The target was nuclear transport factor 2 from Acytosteliaceae.

Target sequence: MSADQISRQFLEHYYNTFDADRKALAPLYTPQSVLTWEGKAIQGKDNIINHVSSLPFQNVKRRLNTLDYQPTSNGLMIMATGDLSIDGGNPMKFTHIFHLVNNAGAFNLMNEFLRLNLE

Starting minibinder sequence: GYSEEEIREIERELLEDAARIARRRGREFDEEVAERVRQYLPQLVAMSGSIPLEEFRRRAARANRRMLEKYLQ

This is the structural model for those sequences.
Amino acid sequence: MSADQISRQFLEHYYNTFDADRKALAPLYTPQSVLTWEGKAIQGKDNIINHVSSLPFQNVKRRLNTLDYQPTSNGLMIMATGDLSIDGGNPMKFTHIFHLVNNAGAFNLMNEFLRLNLE
Amino acid sequence: GYSEEEIREIERELLEDAARIARRRGREFDEEVAERVRQYLPQLVAMSGSIPLEEFRRRAARANRRMLEKYLQ
Repeated sequence: MSADQISRQFLEHYYNTFDADRKALAPLYTPQSVLTWEGKAIQGKDNIINHVSSLPFQNVKRRLNTLDYQPTSNGLMIMATGDLSIDGGNPMKFTHIFHLVNNAGAFNLMNEFLRLNLE
Repeated sequence: GYSEEEIREIERELLEDAARIARRRGREFDEEVAERVRQYLPQLVAMSGSIPLEEFRRRAARANRRMLEKYLQ
């Protein structure tokens, strides 16, 4: 499977899971994973899942505009940009970065950034 | 998160900025412009409301200005 195919399939899985049940993202993360959400660094699977599941909105609608990826020595870096709207609100630009690391034949999400591009 | 009082204060600040921006653009500051601001702030709070309050206020002000500049072209 190419880096392109892995990146597209991962994003589809991640966003479908996020939109259906944010707690179901848990298998992606490890105790060493870090999510930086709007500048706040959150370390560890349990803390990350608590953060995303506690966000005070019901529905997110997204349009992906660009997708970039780079193989790394131990996995794959993915950068997505696009628009998102929350609970029917006006679209906001965002950048979402993922570092997937191959651990014993499975990919784990080890580093992640979510940033609204409002400036 | 932020208290209701803090959010109302931020909303007032964003509405005051919107009035200044509209005036600079030769547009009336009417209920349509005000409602745009009131709909935008809850999204910003939902996504970014876990950062320090003063950082959020500065970011919200810049984001609101950018949104209004596009809206009021």

All structures and binding effects described here were computed, not measured.

The first mutant combined p.Met47Ile and p.Arg59Asp. In binder helix 2, Met47 lay against target Trp37, Phe57, Leu84, Ile86 and Leu116; in helix 3, Arg59 formed a salt bridge with target Glu38. The pair rendered the binder far less potent in predicted binding. No reliable complex emerged, so the cause could only be inferred: branched isoleucine might have fitted the hydrophobic patch poorly, and aspartate might have repelled Glu38.

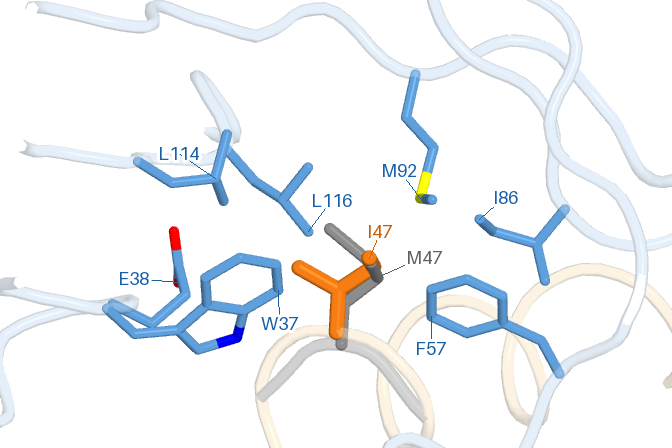
Binder p.Met47Ile near target Trp37, Phe57, Ile86 and Leu116, with the old side chain gray, the new one orange and target residues blue. Each close-up shows one of several predicted models, with close polar atoms joined by dashes; the text follows the consensus of the predictions, so the two can differ.

Next came p.Gln43Asn with p.Ala63Leu. Binder Gln43, in helix 2, hydrogen-bonded to the target backbone at Ile86 and Asn90, while Ala63, in helix 3, touched target Leu118. Against the starting design, predicted binding was judged worse. Leu63 kept its neighbor, but Asn43 lost both hydrogen bonds, suggesting that the shorter amide could not reach.

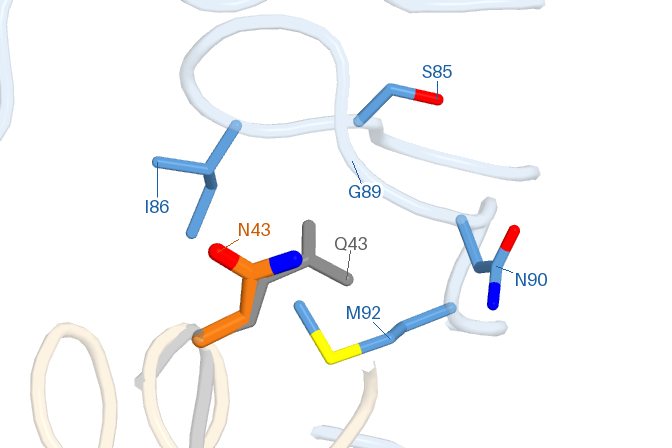
Binder p.Gln43Asn near target Ile86, Gly89, Asn90 and Met92.

The mutation p.Gln39Asn shortened a helix 2 residue that had no stable target contact. It strengthened the modelled interaction and was carried forward. Asn39 rested against target Gly89 and hydrogen-bonded to both the backbone and side chain of target Asn90. Here the shorter amide apparently sat at a suitable distance from the loop.

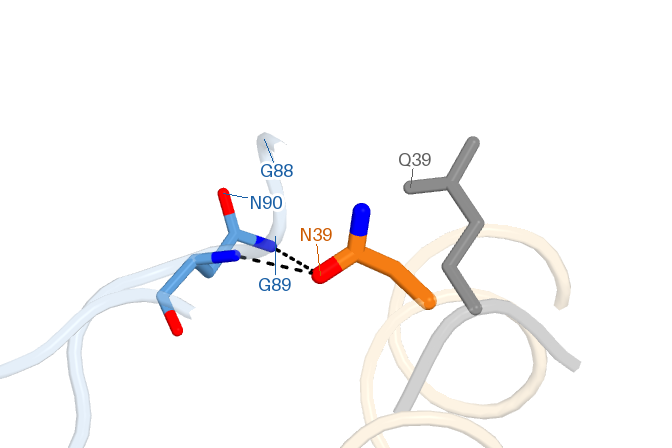
Binder p.Gln39Asn near target Gly88, Gly89 and Asn90.

On this background, p.Asn39Ile and p.Arg59Glu replaced the binder's partners for target Asn90 and Glu38. Predicted affinity was far lower than that of the best design so far. The binder could not be placed with confidence. Plausibly, the loss of an amide, the introduction of an acid beside Glu38, or both were responsible.

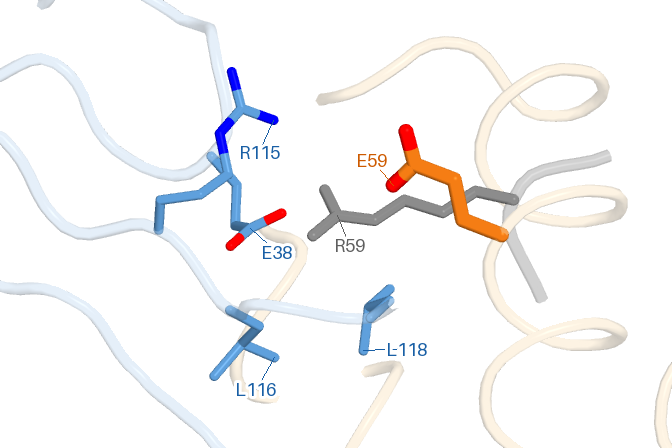
Binder p.Arg59Glu near target Glu38 and Arg115.

The mutation p.Arg36Tyr altered a helix 2 residue that leaned on target Asn90. It rendered the binder neither more nor less potent in predicted binding. Tyr36 only grazed Asn90, but binder Tyr40 now touched that residue and hydrogen-bonded to the backbone of target Pro91, perhaps compensating. Like other neutral changes, it was not retained.

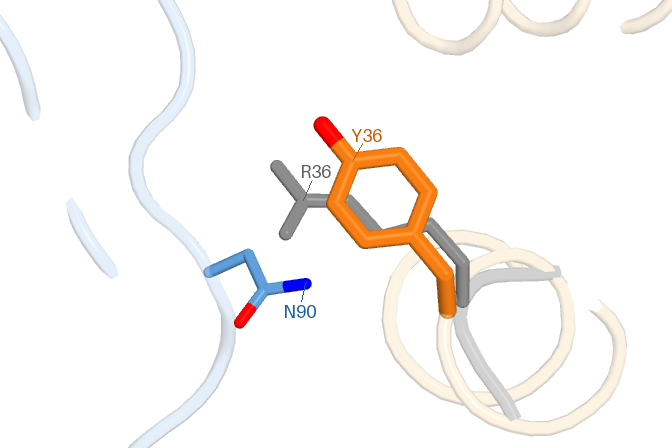
Binder p.Arg36Tyr near target Asn90.

Another mutant paired p.Leu44Phe with p.Ser48Asn in helix 2. Leu44 had only brushed target Met92, Leu116 and Leu118, whereas Ser48 hydrogen-bonded to target Glu38. Computed binding was judged equivalent to that of the best design so far. Phe44 settled against Leu118 and Asn48 preserved the hydrogen bond, so each seemed to supply suitable chemistry, although contacts elsewhere were both gained and lost.

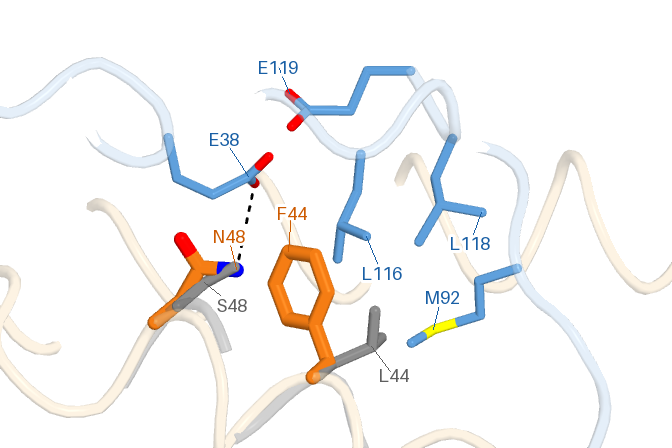
Binder p.Ser48Asn and p.Leu44Phe near target Glu38, Met92 and Leu118.

The mutations p.Arg36Ala and p.Ala63Leu changed residues touching target Asn90 and Leu118, respectively. They left the predicted strength of the interaction essentially alone. Ala36 scarcely reached Asn90, and Leu63 remained against Leu118. This tolerance of Leu63 suggested that p.Gln43Asn had caused the earlier setback, although neither was tested singly.

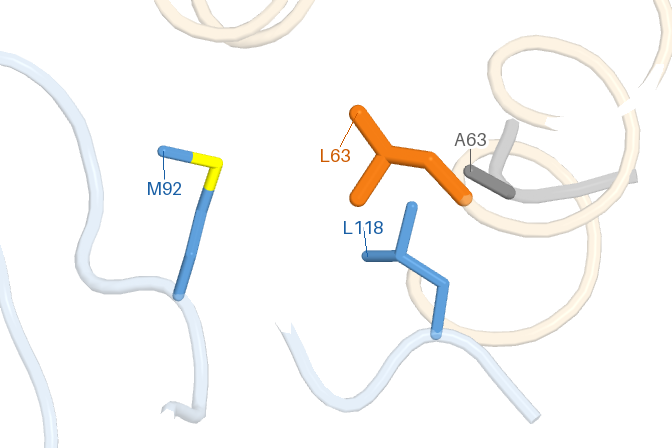
Binder p.Ala63Leu near target Met92 and Leu118.

The pair p.Ser48Val and p.Arg62Tyr replaced the hydroxyl bonded to target Glu38 and a helix 3 charge paired with target Glu119. Modelled affinity appeared far lower than that of the best design so far. Both new residues touched those glutamates without the former polar bonds, and binder Asn39 lost its hold on the target loop. Valine may have crowded a carboxylate without offering it a partner.

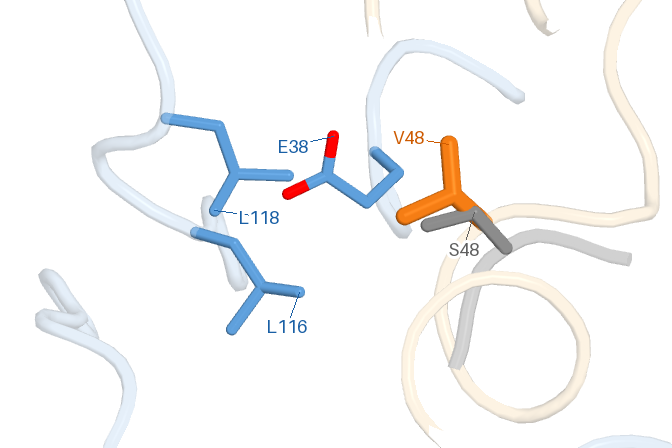
Binder p.Ser48Val near target Glu38, Leu116 and Leu118.

With p.Asn39Leu and p.Met47Ile, the binder changed at its contacts with the target's Asn90 loop and the hydrophobic patch around Trp37. These mutations were predicted to render it far less potent at binding. Leu39 made no lasting contact. Ile47 kept a backbone hydrogen bond to Trp37 but no longer packed against it or target Leu84. Losses at either site could have explained the decline.

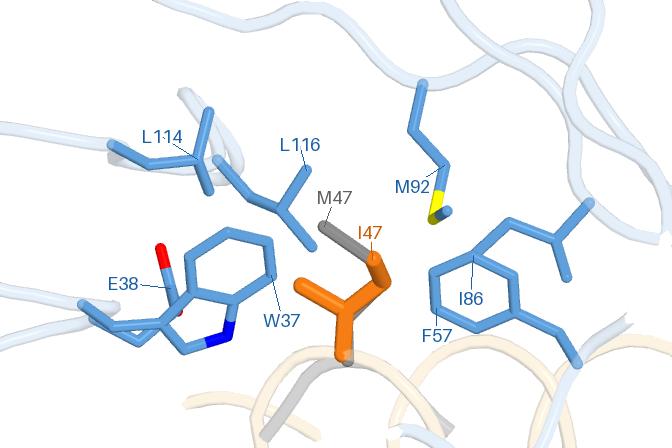
Binder p.Met47Ile near target Trp37, Phe57, Ile86 and Leu116.

The next mutant carried p.Tyr40Asp and p.Met67Arg. Tyr40, in helix 2, lay against target Met92, while Met67, in helix 3, had no consistent partner. Predicted binding was judged better, and both mutations were kept. Arg67 reached Met92 and hydrogen-bonded to the backbone of target Pro91, whereas Asp40 merely skimmed target Asn90. Arginine's long, polar-tipped chain suited this mixed surface, but the gain could not be assigned to either mutation alone.

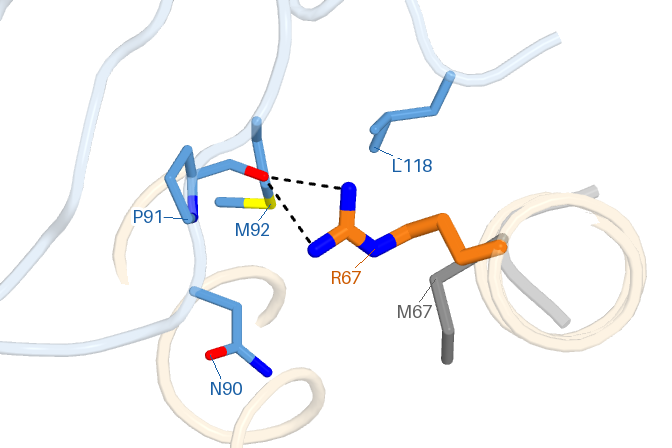
Binder p.Met67Arg near target Pro91 and Met92.

The mutation p.Arg67Leu then replaced that arginine beside target Pro91 and Met92. It left the computed interaction about as strong, and Arg67 stayed. Leu67 touched target Leu118 instead, while binder Asp40 gained a hydrogen bond to target Asn90. The bond to Pro91 therefore seemed replaceable by other contacts.

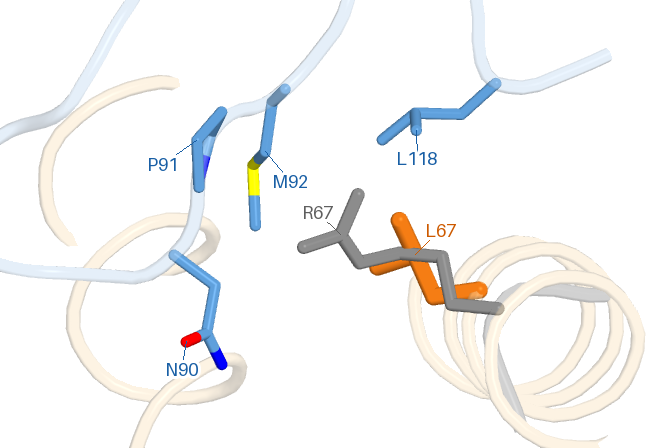
Binder p.Arg67Leu near target Pro91, Met92 and Leu118.

The mutations p.Gln43Phe and p.Met47Trp introduced aromatic rings where the binder bonded to the backbone of target Ile86 and Asn90 and covered target Trp37. Predicted affinity was lower than that of the best design so far. Both rings made broad hydrophobic contact, and Trp47 hydrogen-bonded to target Glu38. However, the hydrogen bonds from binder positions 39 and 43 vanished, a loss that the added packing apparently did not repay.

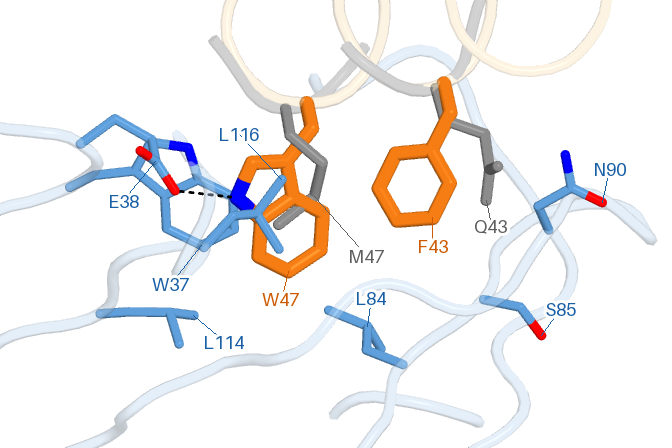
Binder p.Met47Trp and p.Gln43Phe near target Trp37, Glu38, Leu84 and Asn90.

In another mutant, p.Ala46Ile enlarged a helix 2 residue at the fringe of target Leu55, Pro56, Phe57 and Ile86, and p.Arg62Tyr replaced the salt-bridge partner of target Glu119. The binder was rendered neither more nor less potent in modelled binding. Ile46 nestled against Pro56, Phe57 and Ile86, and Tyr62 touched Glu119. Unless opposing effects cancelled here, this implicated p.Ser48Val in the earlier decline with Tyr62.

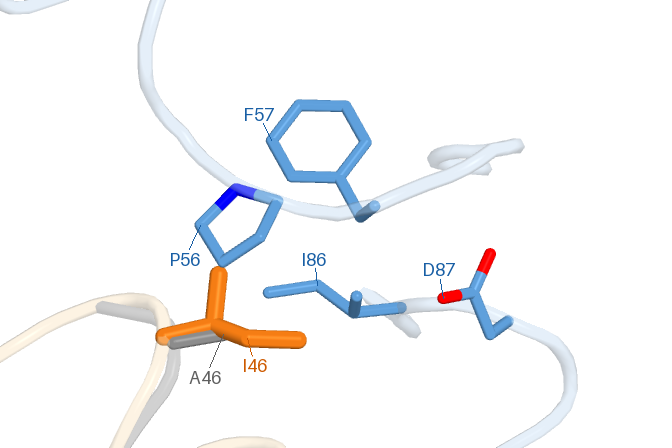
Binder p.Ala46Ile near target Pro56, Phe57 and Ile86.

The single mutation p.Leu44Ala trimmed a side chain that now rested on target Met92. Against the best design so far, its predicted binding was judged far worse. No dependable binding arrangement was found, and leucine's modest contact did not explain so large an effect. Its bulk may also have supported the binder's own helices.

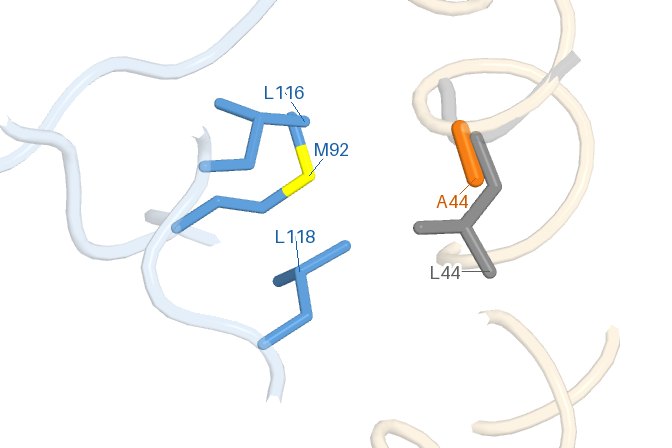
Binder p.Leu44Ala near target Met92, Leu116 and Leu118.

The adjacent mutations p.Arg62Met and p.Ala63Met altered the salt bridge to target Glu119 and the contact with target Leu118. They left the expected binding strength about the same. Each methionine touched its predecessor's partner, again suggesting that binder position 62 did not require a charge and that position 63 had room to spare.

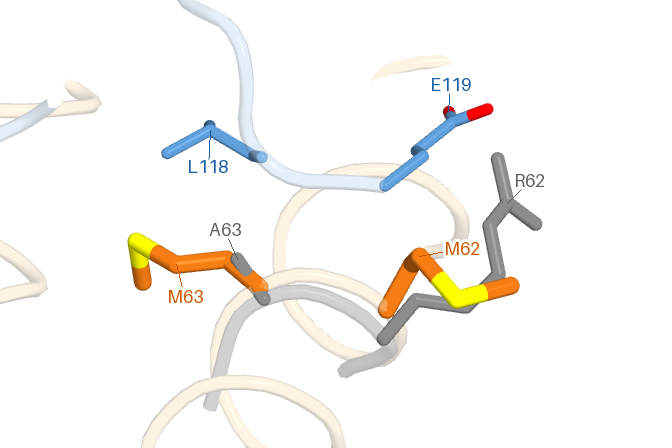
Binder p.Arg62Met and p.Ala63Met near target Leu118 and Glu119.

Next, p.Asn39Thr was combined with p.Asp40His. Asn39 had hydrogen-bonded to target Asn90, which Asp40 only grazed. The mutant's computed affinity appeared far lower than that of the best design so far. His40 touched target Met92, but Thr39 hardly reached the loop. Polarity alone seemed insufficient at position 39, where asparagine's reach and geometry probably mattered.

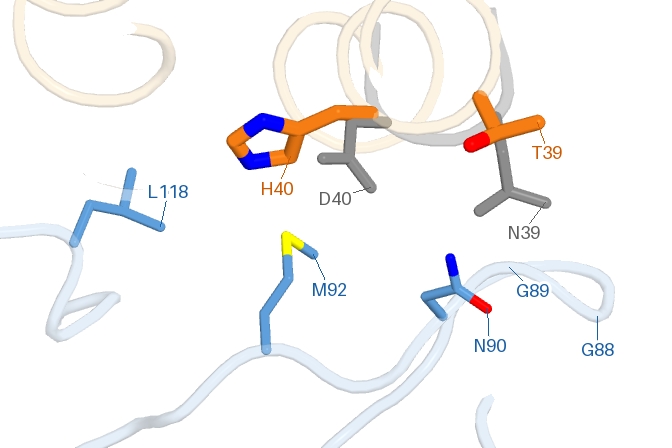
Binder p.Asn39Thr and p.Asp40His near target Gly89, Asn90 and Met92.

The mutations p.Leu44Tyr and p.Arg59Tyr replaced the leucine on target Met92 and the arginine paired with target Glu38, close to the like charge of target Arg115. They rendered the binder less potent in predicted binding. Tyr44 touched Met92 and target Leu118, while Tyr59 hydrogen-bonded to Glu38. Since a ring at position 44 had been tolerated earlier, the missing salt bridge was the likelier cause.

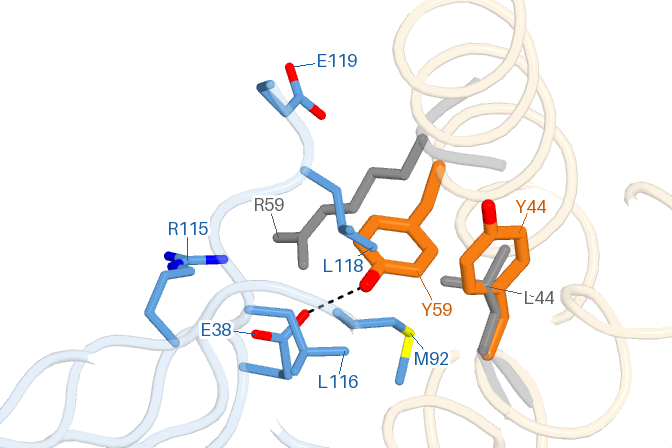
Binder p.Arg59Tyr and p.Leu44Tyr near target Glu38, Met92, Arg115 and Leu118.

The mutation p.Met47Gln placed an amide where methionine touched target Trp37, Phe57, Ile86 and Leu116. Modelled binding was judged worse than that of the best design so far. Gln47 lost Phe57 and Ile86 and hydrogen-bonded to target Glu38, while binder Ser48 lost its own bond there. Hydrophobic contact had apparently been given up for a mere exchange of polar partners.

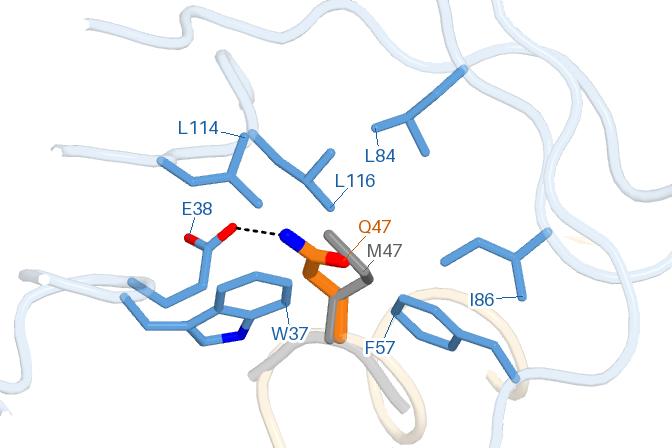
Binder p.Met47Gln near target Trp37, Glu38, Phe57 and Ile86.

The pair p.Pro42Arg and p.Arg66Val changed a helix 2 proline with no persistent target contact and a helix 3 arginine lying against target Glu119. Together they strengthened the predicted interaction and were kept. Arg42 found no steady partner and Val66 only brushed the target, so their own contacts did not explain the gain. Removing proline may have steadied the helix; elsewhere, binder Arg59 moved its hydrogen bond from the backbone of target Glu38 to that of Leu116.

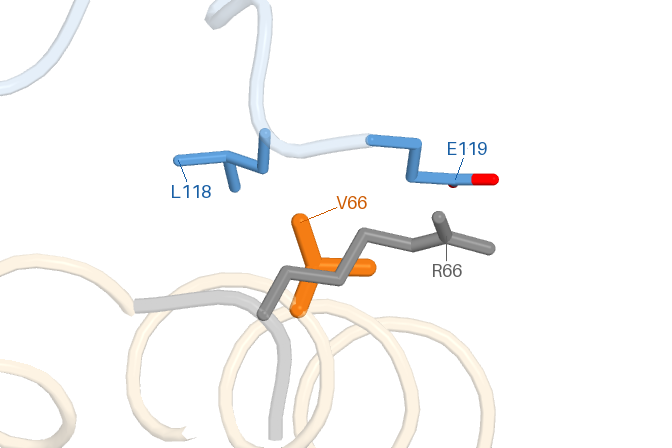
Binder p.Arg66Val near target Leu118 and Glu119.

The best design overall thus carried p.Gln39Asn, p.Tyr40Asp, p.Pro42Arg, p.Arg66Val and p.Met67Arg. It was predicted to bind far better than the starting design, with a confidently modelled interface.

Final sequence: GYSEEEIREIERELLEDAARIARRRGREFDEEVAERVRNDLRQLVAMSGSIPLEEFRRRAARANRVRLEKYLQ

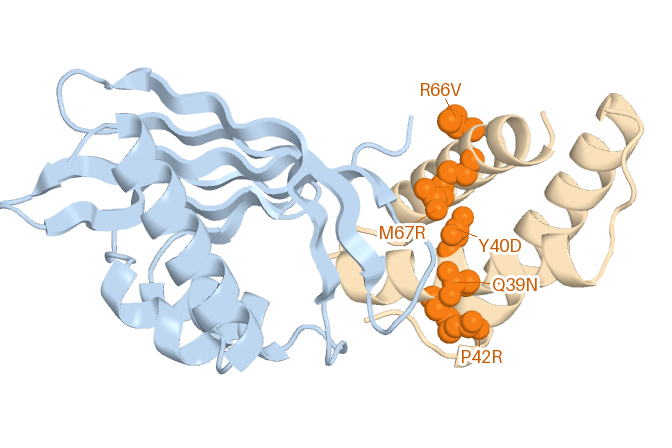
The whole final complex, with the target pale blue, the binder pale orange and side chains that differ from the start as orange spheres.

The predictions favored a binder whose helix 2 combined well-placed amides with hydrophobic packing. Asn39 and Gln43 engaged the target's Ile86 to Asn90 segment, and each seemed to need its particular length. Flexible, nonpolar Met47 suited target Trp37, Phe57, Ile86 and Leu116, while binder position 44 needed hydrophobic bulk near target Met92 and Leu118. Around target Glu38, the preferred arrangement was a positive Arg59 and probably a small hydrogen-bonding residue at position 48.

Binder positions 36, 46, 62, 63 and 67 were more permissive, and Asp40 with Arg67, like Arg42 with Val66, was favored as a pair. The predictions argued most directly against alanine at 44 and glutamine at 47. On the less certain evidence of double mutants, they also disfavored replacing Asn39 or Gln43, branching or a bulky ring at 47, valine at 48, and removing or reversing the charge at 59.